# Nanobody design against a putative quinol monooxygenase from Vibrio

The target was a putative quinol monooxygenase from Vibrio, possibly one domain of it.

Target sequence: MYAVIVNFDIVPDEFDAFLPQMKANANASLQEPQCEQFDVCWNEGENTVFLYELYHSEEAFQFHLETAHFKHFNETTHHMISGKRITCFSQVHQNTRSDNS

Starting nanobody, numbered sequentially along the chain: QVQLVESGGGLVQAGDSLRLSCAASGRTSSLYNMAWFRQAPGKEREFVAAIELKFGIPYYADSVRGRFTISKDNAKNTVNLRMNSLKSEDTAIYYCAAISNDYLPLFEKEENYDYWGQGTQVTVSS

Computed backbone of the complex, before any changes:
């Protein structure tokens, strides 16, 4: 498993336009055979977005970067992003909550 | 520290192609983004192209999209700008610049860049 953490700071006037495009990219990314999870997190009024992305491998993440939906997202939104930090992890202890908790 | 050295500038005819190179040296592992800016006589310096270095994602100003291609050569710590279909309006000093922060700001803004080359002249005659 290969984890990708992304933190975005969004130009305040662009946040309402950014969020739907990020959600569309997340939904399309989950259709990639090797994308396991793609969460989009934010708080109202903070103009920040947090992503948790989980791929089967680093190669699966490289494939994601070549998809039409990622390229479209990147081209249409880069001017909305006032800051971005990306952190990747090659080792993941993946846990899922038990159903009988 | 990081040093940036541009090369490949010169005098060409309108419609020609030219390839600029920017060689980075020093603590190059600290670089996250490299870009080209240009300044024509009597004008403000303007953004041309950038490349995010970890994944090779390119970005272009509207005025050059489709004509210019930015790319990286990891083996040489070099970023290249291939300029096709050159116009007299492309005449400028071309500067290489780099960001050394893993927090990537708006890369079209020159004030966000930590390192700058000395520039290379490109002159396009009609």
């Amino acid at each position: 498993m290969y984890a990708v953490i992304v933190n975005f700071d969004i130009v305040p006037d662009e946040f309402d336009a950014f969020l739907p495009q990020m959600k569309a990219n997340a939904n399309a990314s989950l259709q990639e055979p090797q994308c396991e999870q793609f969460d989009v997190c934010w708080n109202e009024g903070e103009n920040t977005v947090f992503l948790y992305e989980l791929y089967h491998s680093e190669e699966a993440f490289q494939f994601h970067l070549e998809t039409a939906h990622f390229k479209h997202f990147n081209e249409t939104t880069h001017h909305m992003i006032s800051g971005k930090r990306i952190t990747c992890f090659s080792q993941v202890h993946q846990n899922t909550r038990s159903d009988n908790s | 520290q990081v040093q940036l050295v541009e090369s490949g500038g010169g005098l060409v005819q309108a419609g020609d192609s030219l390839r600029l190179s920017c060689a980075a040296s020093g603590r190059t592992s600290s670089l996250y983004n490299m870009a080209w800016f240009r300044q024509a006589p009597g004008k403000e310096r303007e953004f041309v192209a950038a490349i995010e270095l970890k994944f090779g994602i390119p970005y272009y100003a509207d005025s050059v999209r489709g004509r210019f291609t930015i790319s990286k050569d990891n083996a040489k710590n070099t970023v290249n700008l291939r300029m096709n279909s050159l116009k007299s309006e492309d005449t400028a000093i071309y500067y290489c610049a780099a960001i050394s922060n893993d927090y990537l700001p708006l890369f079209e803004k020159e004030e966000n860049y930590d390192y700058w080359g000395q520039g290379t002249q490109v002159t396009v005659s009609s």

All structures and binding changes described here were computed, not observed in experiments.

## Trial 1: Y59N and D102Q

In the binder's CDR2, Y59 hydrogen-bonded to the target's N74 and lay against N74 and H78. In CDR3, D102 formed a salt bridge with target R85. Replacing both was predicted to impair binding, and the variant had no reliable pose. A shorter reach at 59 or the lost charge at 102 could have been responsible.

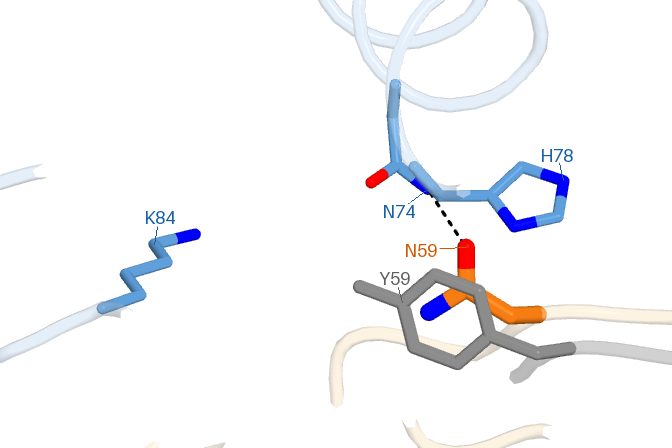
Y59N near target N74, H78 and K84, with the old side chain gray, the new one orange and target residues blue. The close-ups each come from a single predicted structure, whose polar contacts are dashed; the discussion ignores those that don't recur across predictions.

## Trial 2: F107Y

This replacement added a hydroxyl to F107, a CDR3 residue resting on the target's helical H78. The predicted effect was neutral, so the parent sequence stayed. Y107 kept the packing and hydrogen-bonded to H78, perhaps gaining no more than it cost to displace water.

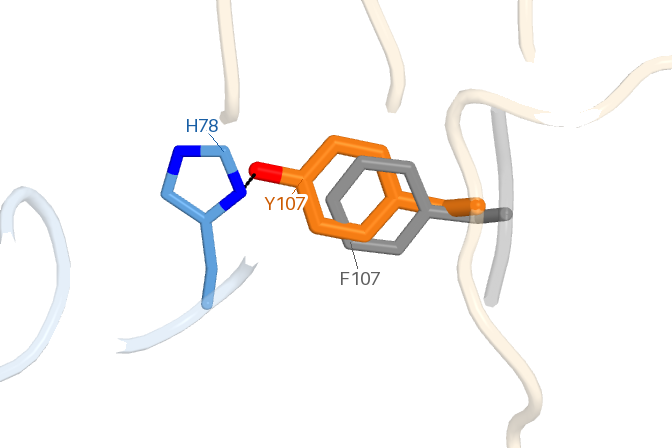
F107Y beside target H78.

## Trial 3: F55T and Y59Q

Both CDR2 rings gave way to smaller polar side chains. F55 had packed against target F61, L65 and I86, and Y59 against N74 and H78. The pair was predicted to improve binding and entered the parent sequence.

T55 still touched F61 and I86, Q59 preserved the hydrogen bond to N74, and binder E52 gained packing and a salt bridge with target K84. Less bulk may have let the loop settle closer, though neither replacement was tested alone.

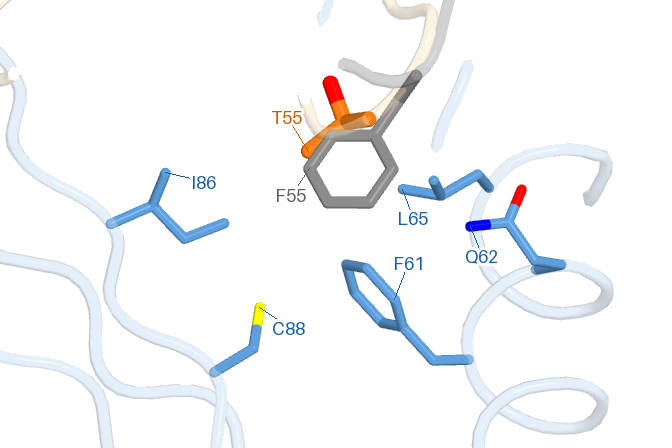
F55T among target F61, Q62, L65, I86 and C88.

## Trial 4: T55N and F107L

Binder T55 sat against target F61 and I86, and binder F107 against H78. The variant ranked far lower, with no dependable placement on the target. Asparagine probably suited the hydrophobic patch less than methyl-bearing threonine, while leucine lacked a flat ring to offer H78.

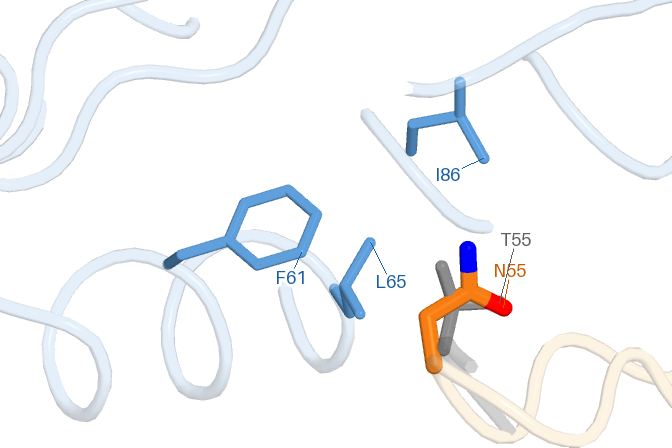
T55N near target F61, L65 and I86, with the variant overlaid on the earlier pose.

## Trial 5: T55N and I57F

T55N, facing target F61 and I86, was now paired with a replacement of CDR2's I57, which touched the target's helical L65 and F70. The predicted effect was strongly negative, and the pose was uncertain. Suspicion of N55 grew, but a ring at 57 might also have crowded the helical surface.

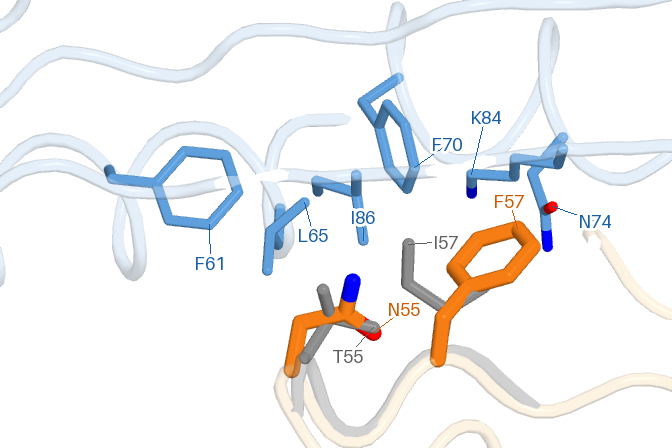
I57F and T55N overlaid on the earlier pose, near target F61, L65, F70 and I86.

## Trial 6: L104N and F107Y

CDR3's L104 made a backbone-to-backbone hydrogen bond with target strand residue K84, and F107 contacted H78. These replacements were predicted to impair binding severely, leaving no credible pose. Since F107Y alone had been neutral, L104N was the likelier cause. Even a backbone contact may depend on a hydrophobic side chain to position the loop.

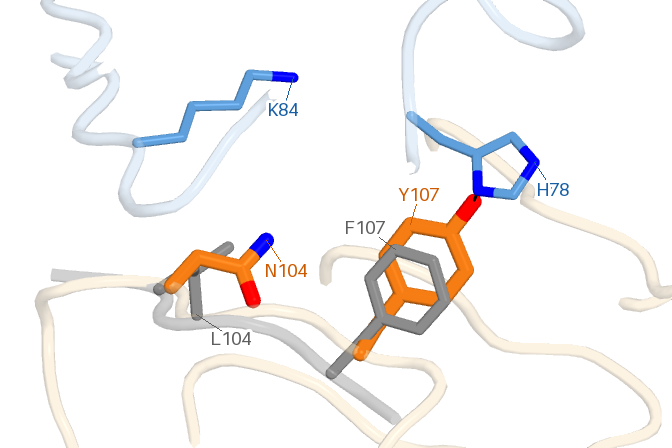
L104N and F107Y with target H78 and K84.

## Trial 7: D102N and Y103F

Binder D102 paired with target R85, while Y103 hydrogen-bonded to target D9 and lay across D9, G83 and R85. Removing the charge and the hydroxyl together ranked much lower, and the complex could not be modelled reliably. Though conservative in shape, the replacements probably cost CDR3 its polar hold on the target's strands.

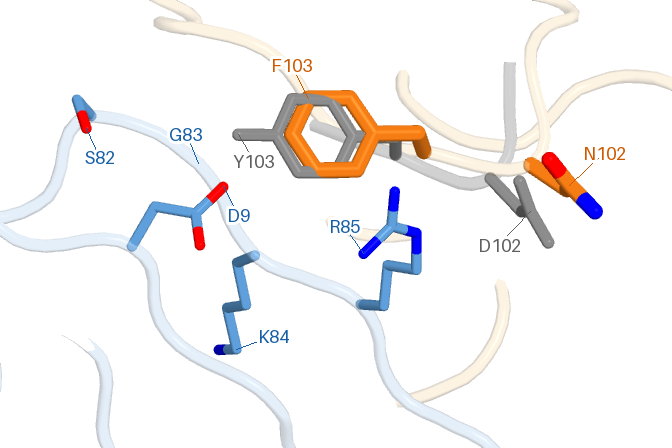
Y103F and D102N near target D9, G83, K84 and R85.

## Trial 8: Y103T and L104I

Binder Y103 spanned target D9, G83 and R85, and L104 bonded to the K84 backbone. The predicted effect of replacing both was negative. I104 retained the backbone bond, but T103 only grazed G83, K84 and R85. Threonine was apparently too short to carry its hydroxyl to D9.

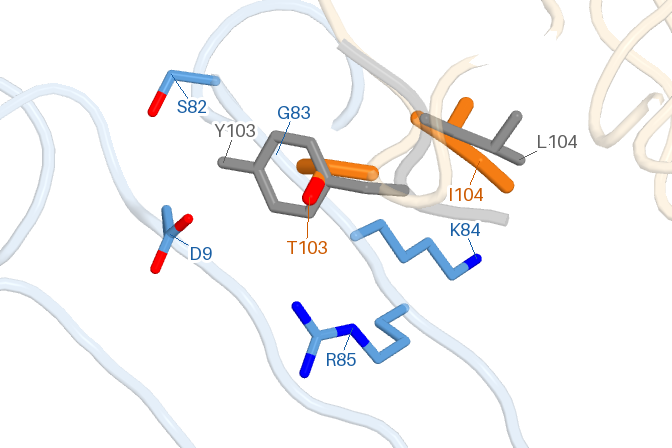
Y103T and L104I along target D9 and S82 to R85.

## Trial 9: Y103G and L104F

Here the binder's Y103 side chain, which reached target D9, was removed, and L104, opposite K84, was enlarged. The variant ranked far below the parent sequence and found no trustworthy pose. Glycine gave up the ring's packing and may have loosened the loop, so phenylalanine's own effect could not be judged.

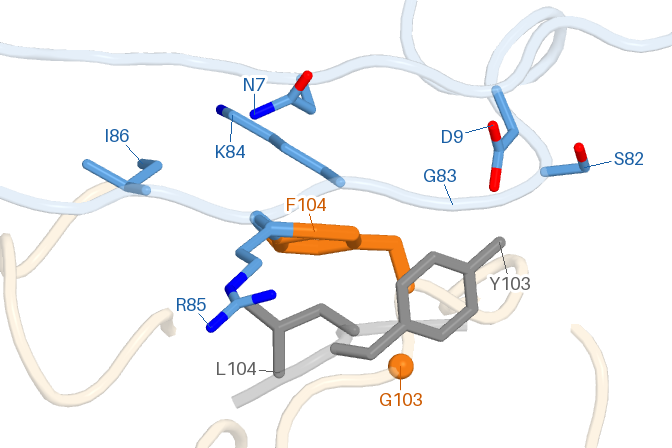
L104F and Y103G near target N7, D9 and S82 to I86.

## Trial 10: D102A and Y103G

These replacements stripped the binder of D102's carboxylate, paired with target R85, and Y103's ring, lying on D9, G83 and R85. They were predicted to impair binding greatly, with no convincing pose. As in trial 7, CDR3 seemed unable to spare both positions' polar groups.

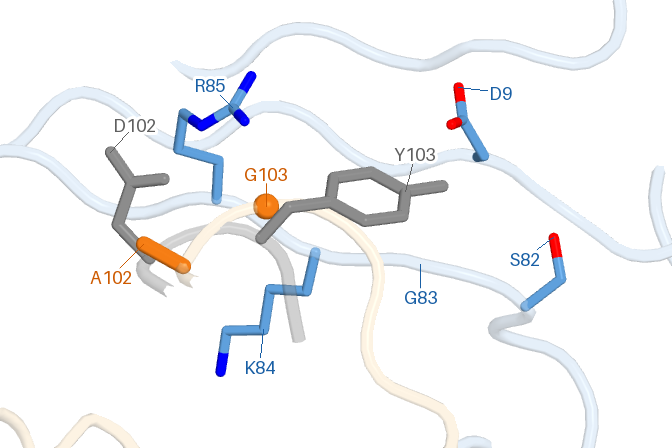
Y103G and D102A overlaid on the earlier pose, near target D9, G83 and R85.

## Trial 11: N101L and L106A

In CDR3, N101 had no persistent target contact, whereas L106 packed on target S82 and shared a backbone hydrogen bond with it. The variant ranked lower. L101 made no lasting contact either, and A106 hardly reached S82. That loss may have outweighed new hydrogen bonds from binder Y32 to the target's I86 backbone and from the binder's D102 backbone to R85.

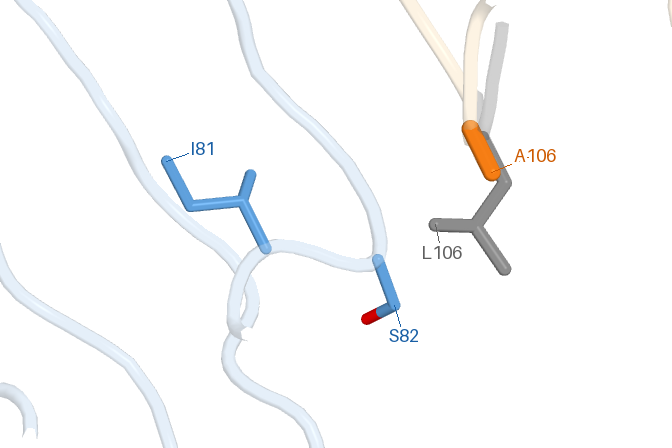
L106A beside target I81 and S82.

## Trial 12: D102E and L106R

Binder D102, paired with target R85, was lengthened, and L106, against target S82, became a long cation. The predicted effect was positive, and both replacements were carried forward.

R106 still packed on S82 and reached a new hydrogen-bond partner, the backbone of target H79. Arginine suits exposed carbonyls at a helix end, which may explain the gain, although its contribution was not isolated. E102 only brushed K84 and R85 in this model.

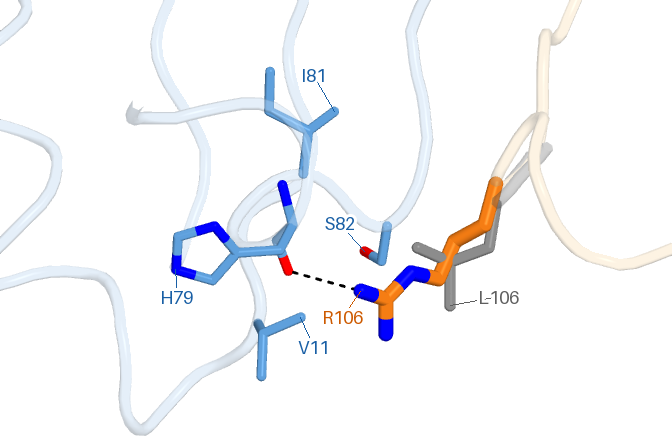
L106R near target V11, H79, I81 and S82.

## Trial 13: T55I

Binder T55 packed on target F61 and I86, and its backbone now hydrogen-bonded to Q62. Isoleucine was predicted to impair binding. It kept these interactions, while binder E52 lost its packing on target K84. The contacts offered no clear explanation, but extra hydrophobic bulk evidently did not help.

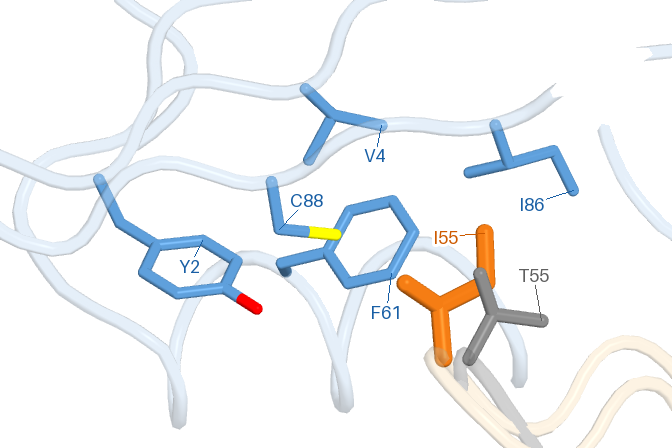
T55I among target Y2, V4, F61, I86 and C88.

## Trial 14: T55R and F107Y

Arginine replaced binder T55 beside target F61, Q62 and I86, and tyrosine replaced F107 on H78. The predicted effect was sharply negative, with no settled pose. Given F107Y's earlier neutrality, the likelier problem was a long, charged side chain in a hydrophobic patch.

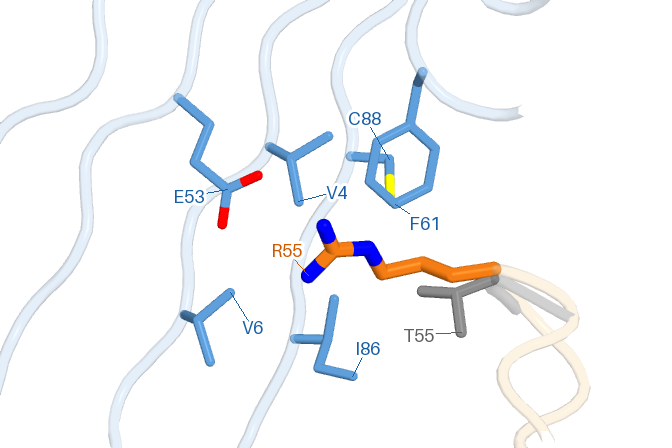
T55R overlaid on the earlier pose, near target V4, V6, E53, F61 and I86.

## Trial 15: T55F and P58R

Binder T55, against target F61 and I86, reverted to phenylalanine. P58 in CDR2, whose backbone bonded to target N74, became arginine. This combination ranked far lower and yielded no reliable complex. The starting design had accommodated F55, so either the ring no longer fitted the altered interface or R58 contributed.

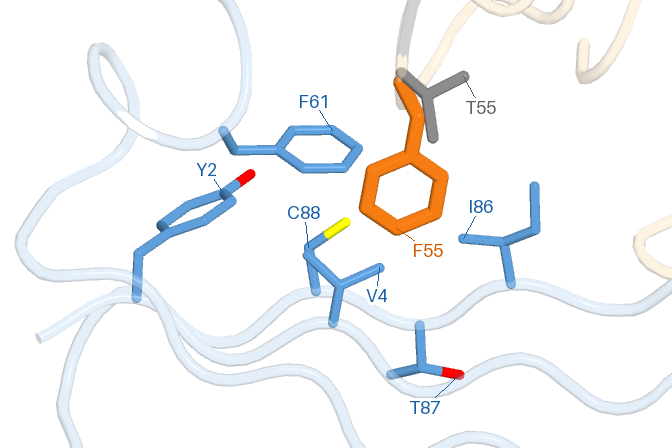
T55F overlaid on the earlier pose, near target Y2, V4, F61, I86 and C88.

## Trial 16: P58K

Binder P58 engaged target N74 through its backbone. Lysine here was predicted to improve binding and joined the parent sequence.

K58 kept that bond without adding a side-chain contact. Elsewhere, binder Y103 gained packing on target K84 as E52 lost it. The benefit may have been indirect, through loop freedom or surface charge, but the contacts did not settle this.

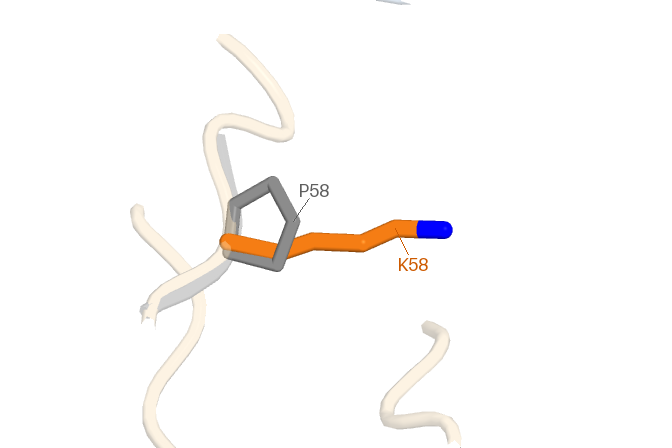
P58K, with no target residue close enough to be drawn.

## Trial 17: K58R and P105Y

Binder K58 bonded to target N74 by its backbone, and CDR3's P105 only skimmed target S82 and G83. Replacing both had a large negative predicted effect.

R58 kept its backbone bond and added a salt bridge to target E66, while Y105 packed on H78, I81, G83 and K84. However, binder L104 lost its backbone bond and packing with K84, and Y103 its packing on D9. The new ring, or the loss of proline's rigidity, probably shifted CDR3 off the strand.

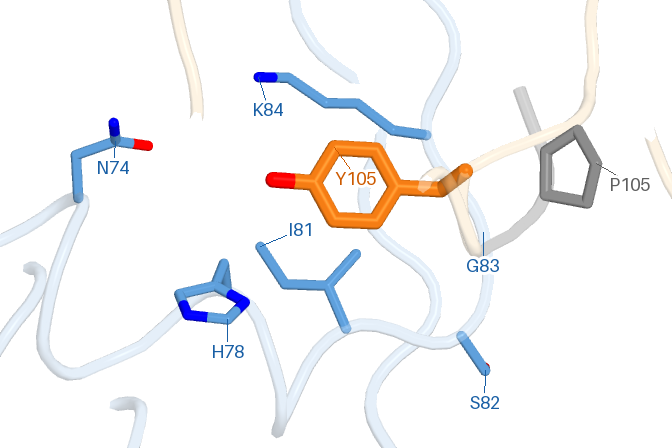
P105Y near target N74, H78 and I81 to K84.

## Trial 18: Y103F and F107M

Binder Y103 hydrogen-bonded to target D9 and covered D9, G83 and K84, while F107 rested on H78. The variant ranked much lower.

F103 still packed but could not hydrogen-bond to D9, and M107 had no stable contact. Binder E102 lost the salt bridge it had by then formed with R85, and L104 its packing on K84. Binder Q59 and E108 picked up contacts with H78, apparently poor substitutes for the hydroxyl and ring removed.

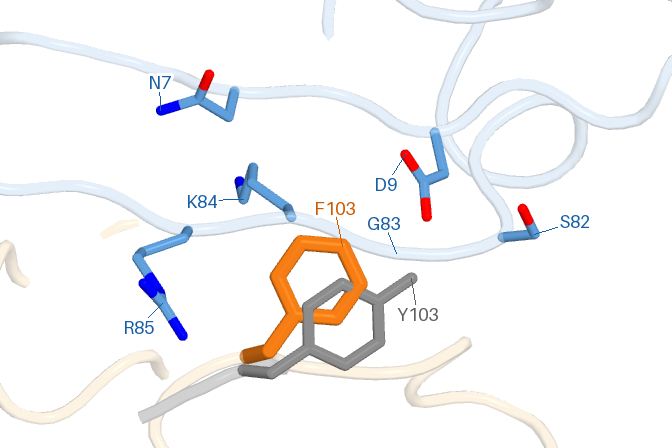
Y103F near target N7, D9 and S82 to R85.

## Trial 19: E52R and I57F

In CDR2, E52 formed a salt bridge with target K84, and I57 touched L65 and F70. These replacements were predicted to impair binding heavily, and no firm pose emerged. R52 plausibly repelled K84, though I57F, also present in trial 5, may have shared the blame.

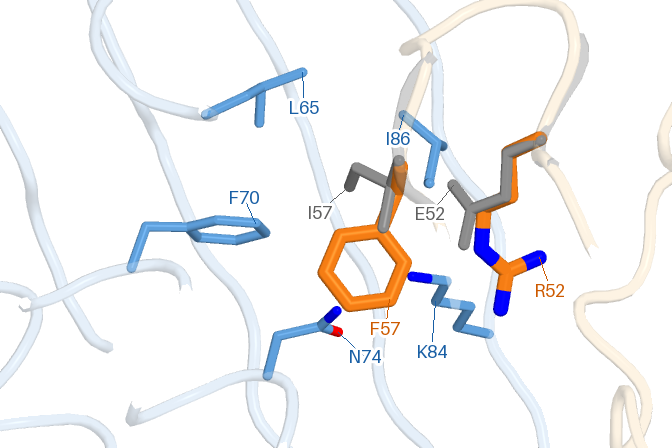
I57F and E52R overlaid on the earlier pose, near target L65, F70 and K84.

## The best design and what the predictions favor

The best design came from trial 16 and carried F55T, P58K, Y59Q, D102E and L106R. It ranked far higher than the start, with a moderately confident predicted interface.

Final sequence: QVQLVESGGGLVQAGDSLRLSCAASGRTSSLYNMAWFRQAPGKEREFVAAIELKTGIKQYADSVRGRFTISKDNAKNTVNLRMNSLKSEDTAIYYCAAISNEYLPRFEKEENYDYWGQGTQVTVSS

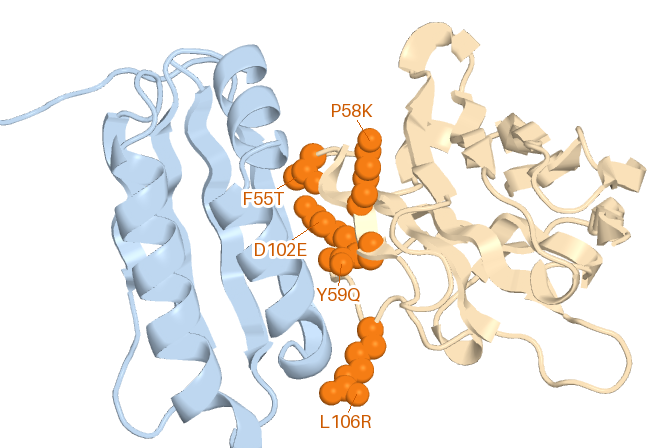
The final complex, with the target pale blue, the binder pale orange and side chains differing from the start as orange spheres.

Along the target's strands, the predictions favored acidic binder residues at 52 and 102 facing K84 and R85, tyrosine at 103 reaching D9, and leucine at 104 with its backbone bonded to K84. They also favored keeping proline at 105, and arginine at 106 reaching past S82 to the H79 backbone.

Toward the helices, the preferred binder had compact threonine at 55 against target F61 and strand residue I86, isoleucine at 57 on L65 and F70, lysine at 58 and glutamine at 59 engaging N74, and an aromatic ring at 107 on H78. Binder K54 on target C88 and framework R65 paired with target E75 completed the modelled interface but were never varied.

The predictions argued against larger side chains or asparagine at 55, a ring at 57, lost acidic charges, removal of the Y103 hydroxyl, and new contacts bought at the expense of the K84 backbone bond. Most of these warnings came from paired replacements, so they are firmer for the combinations than for any single residue.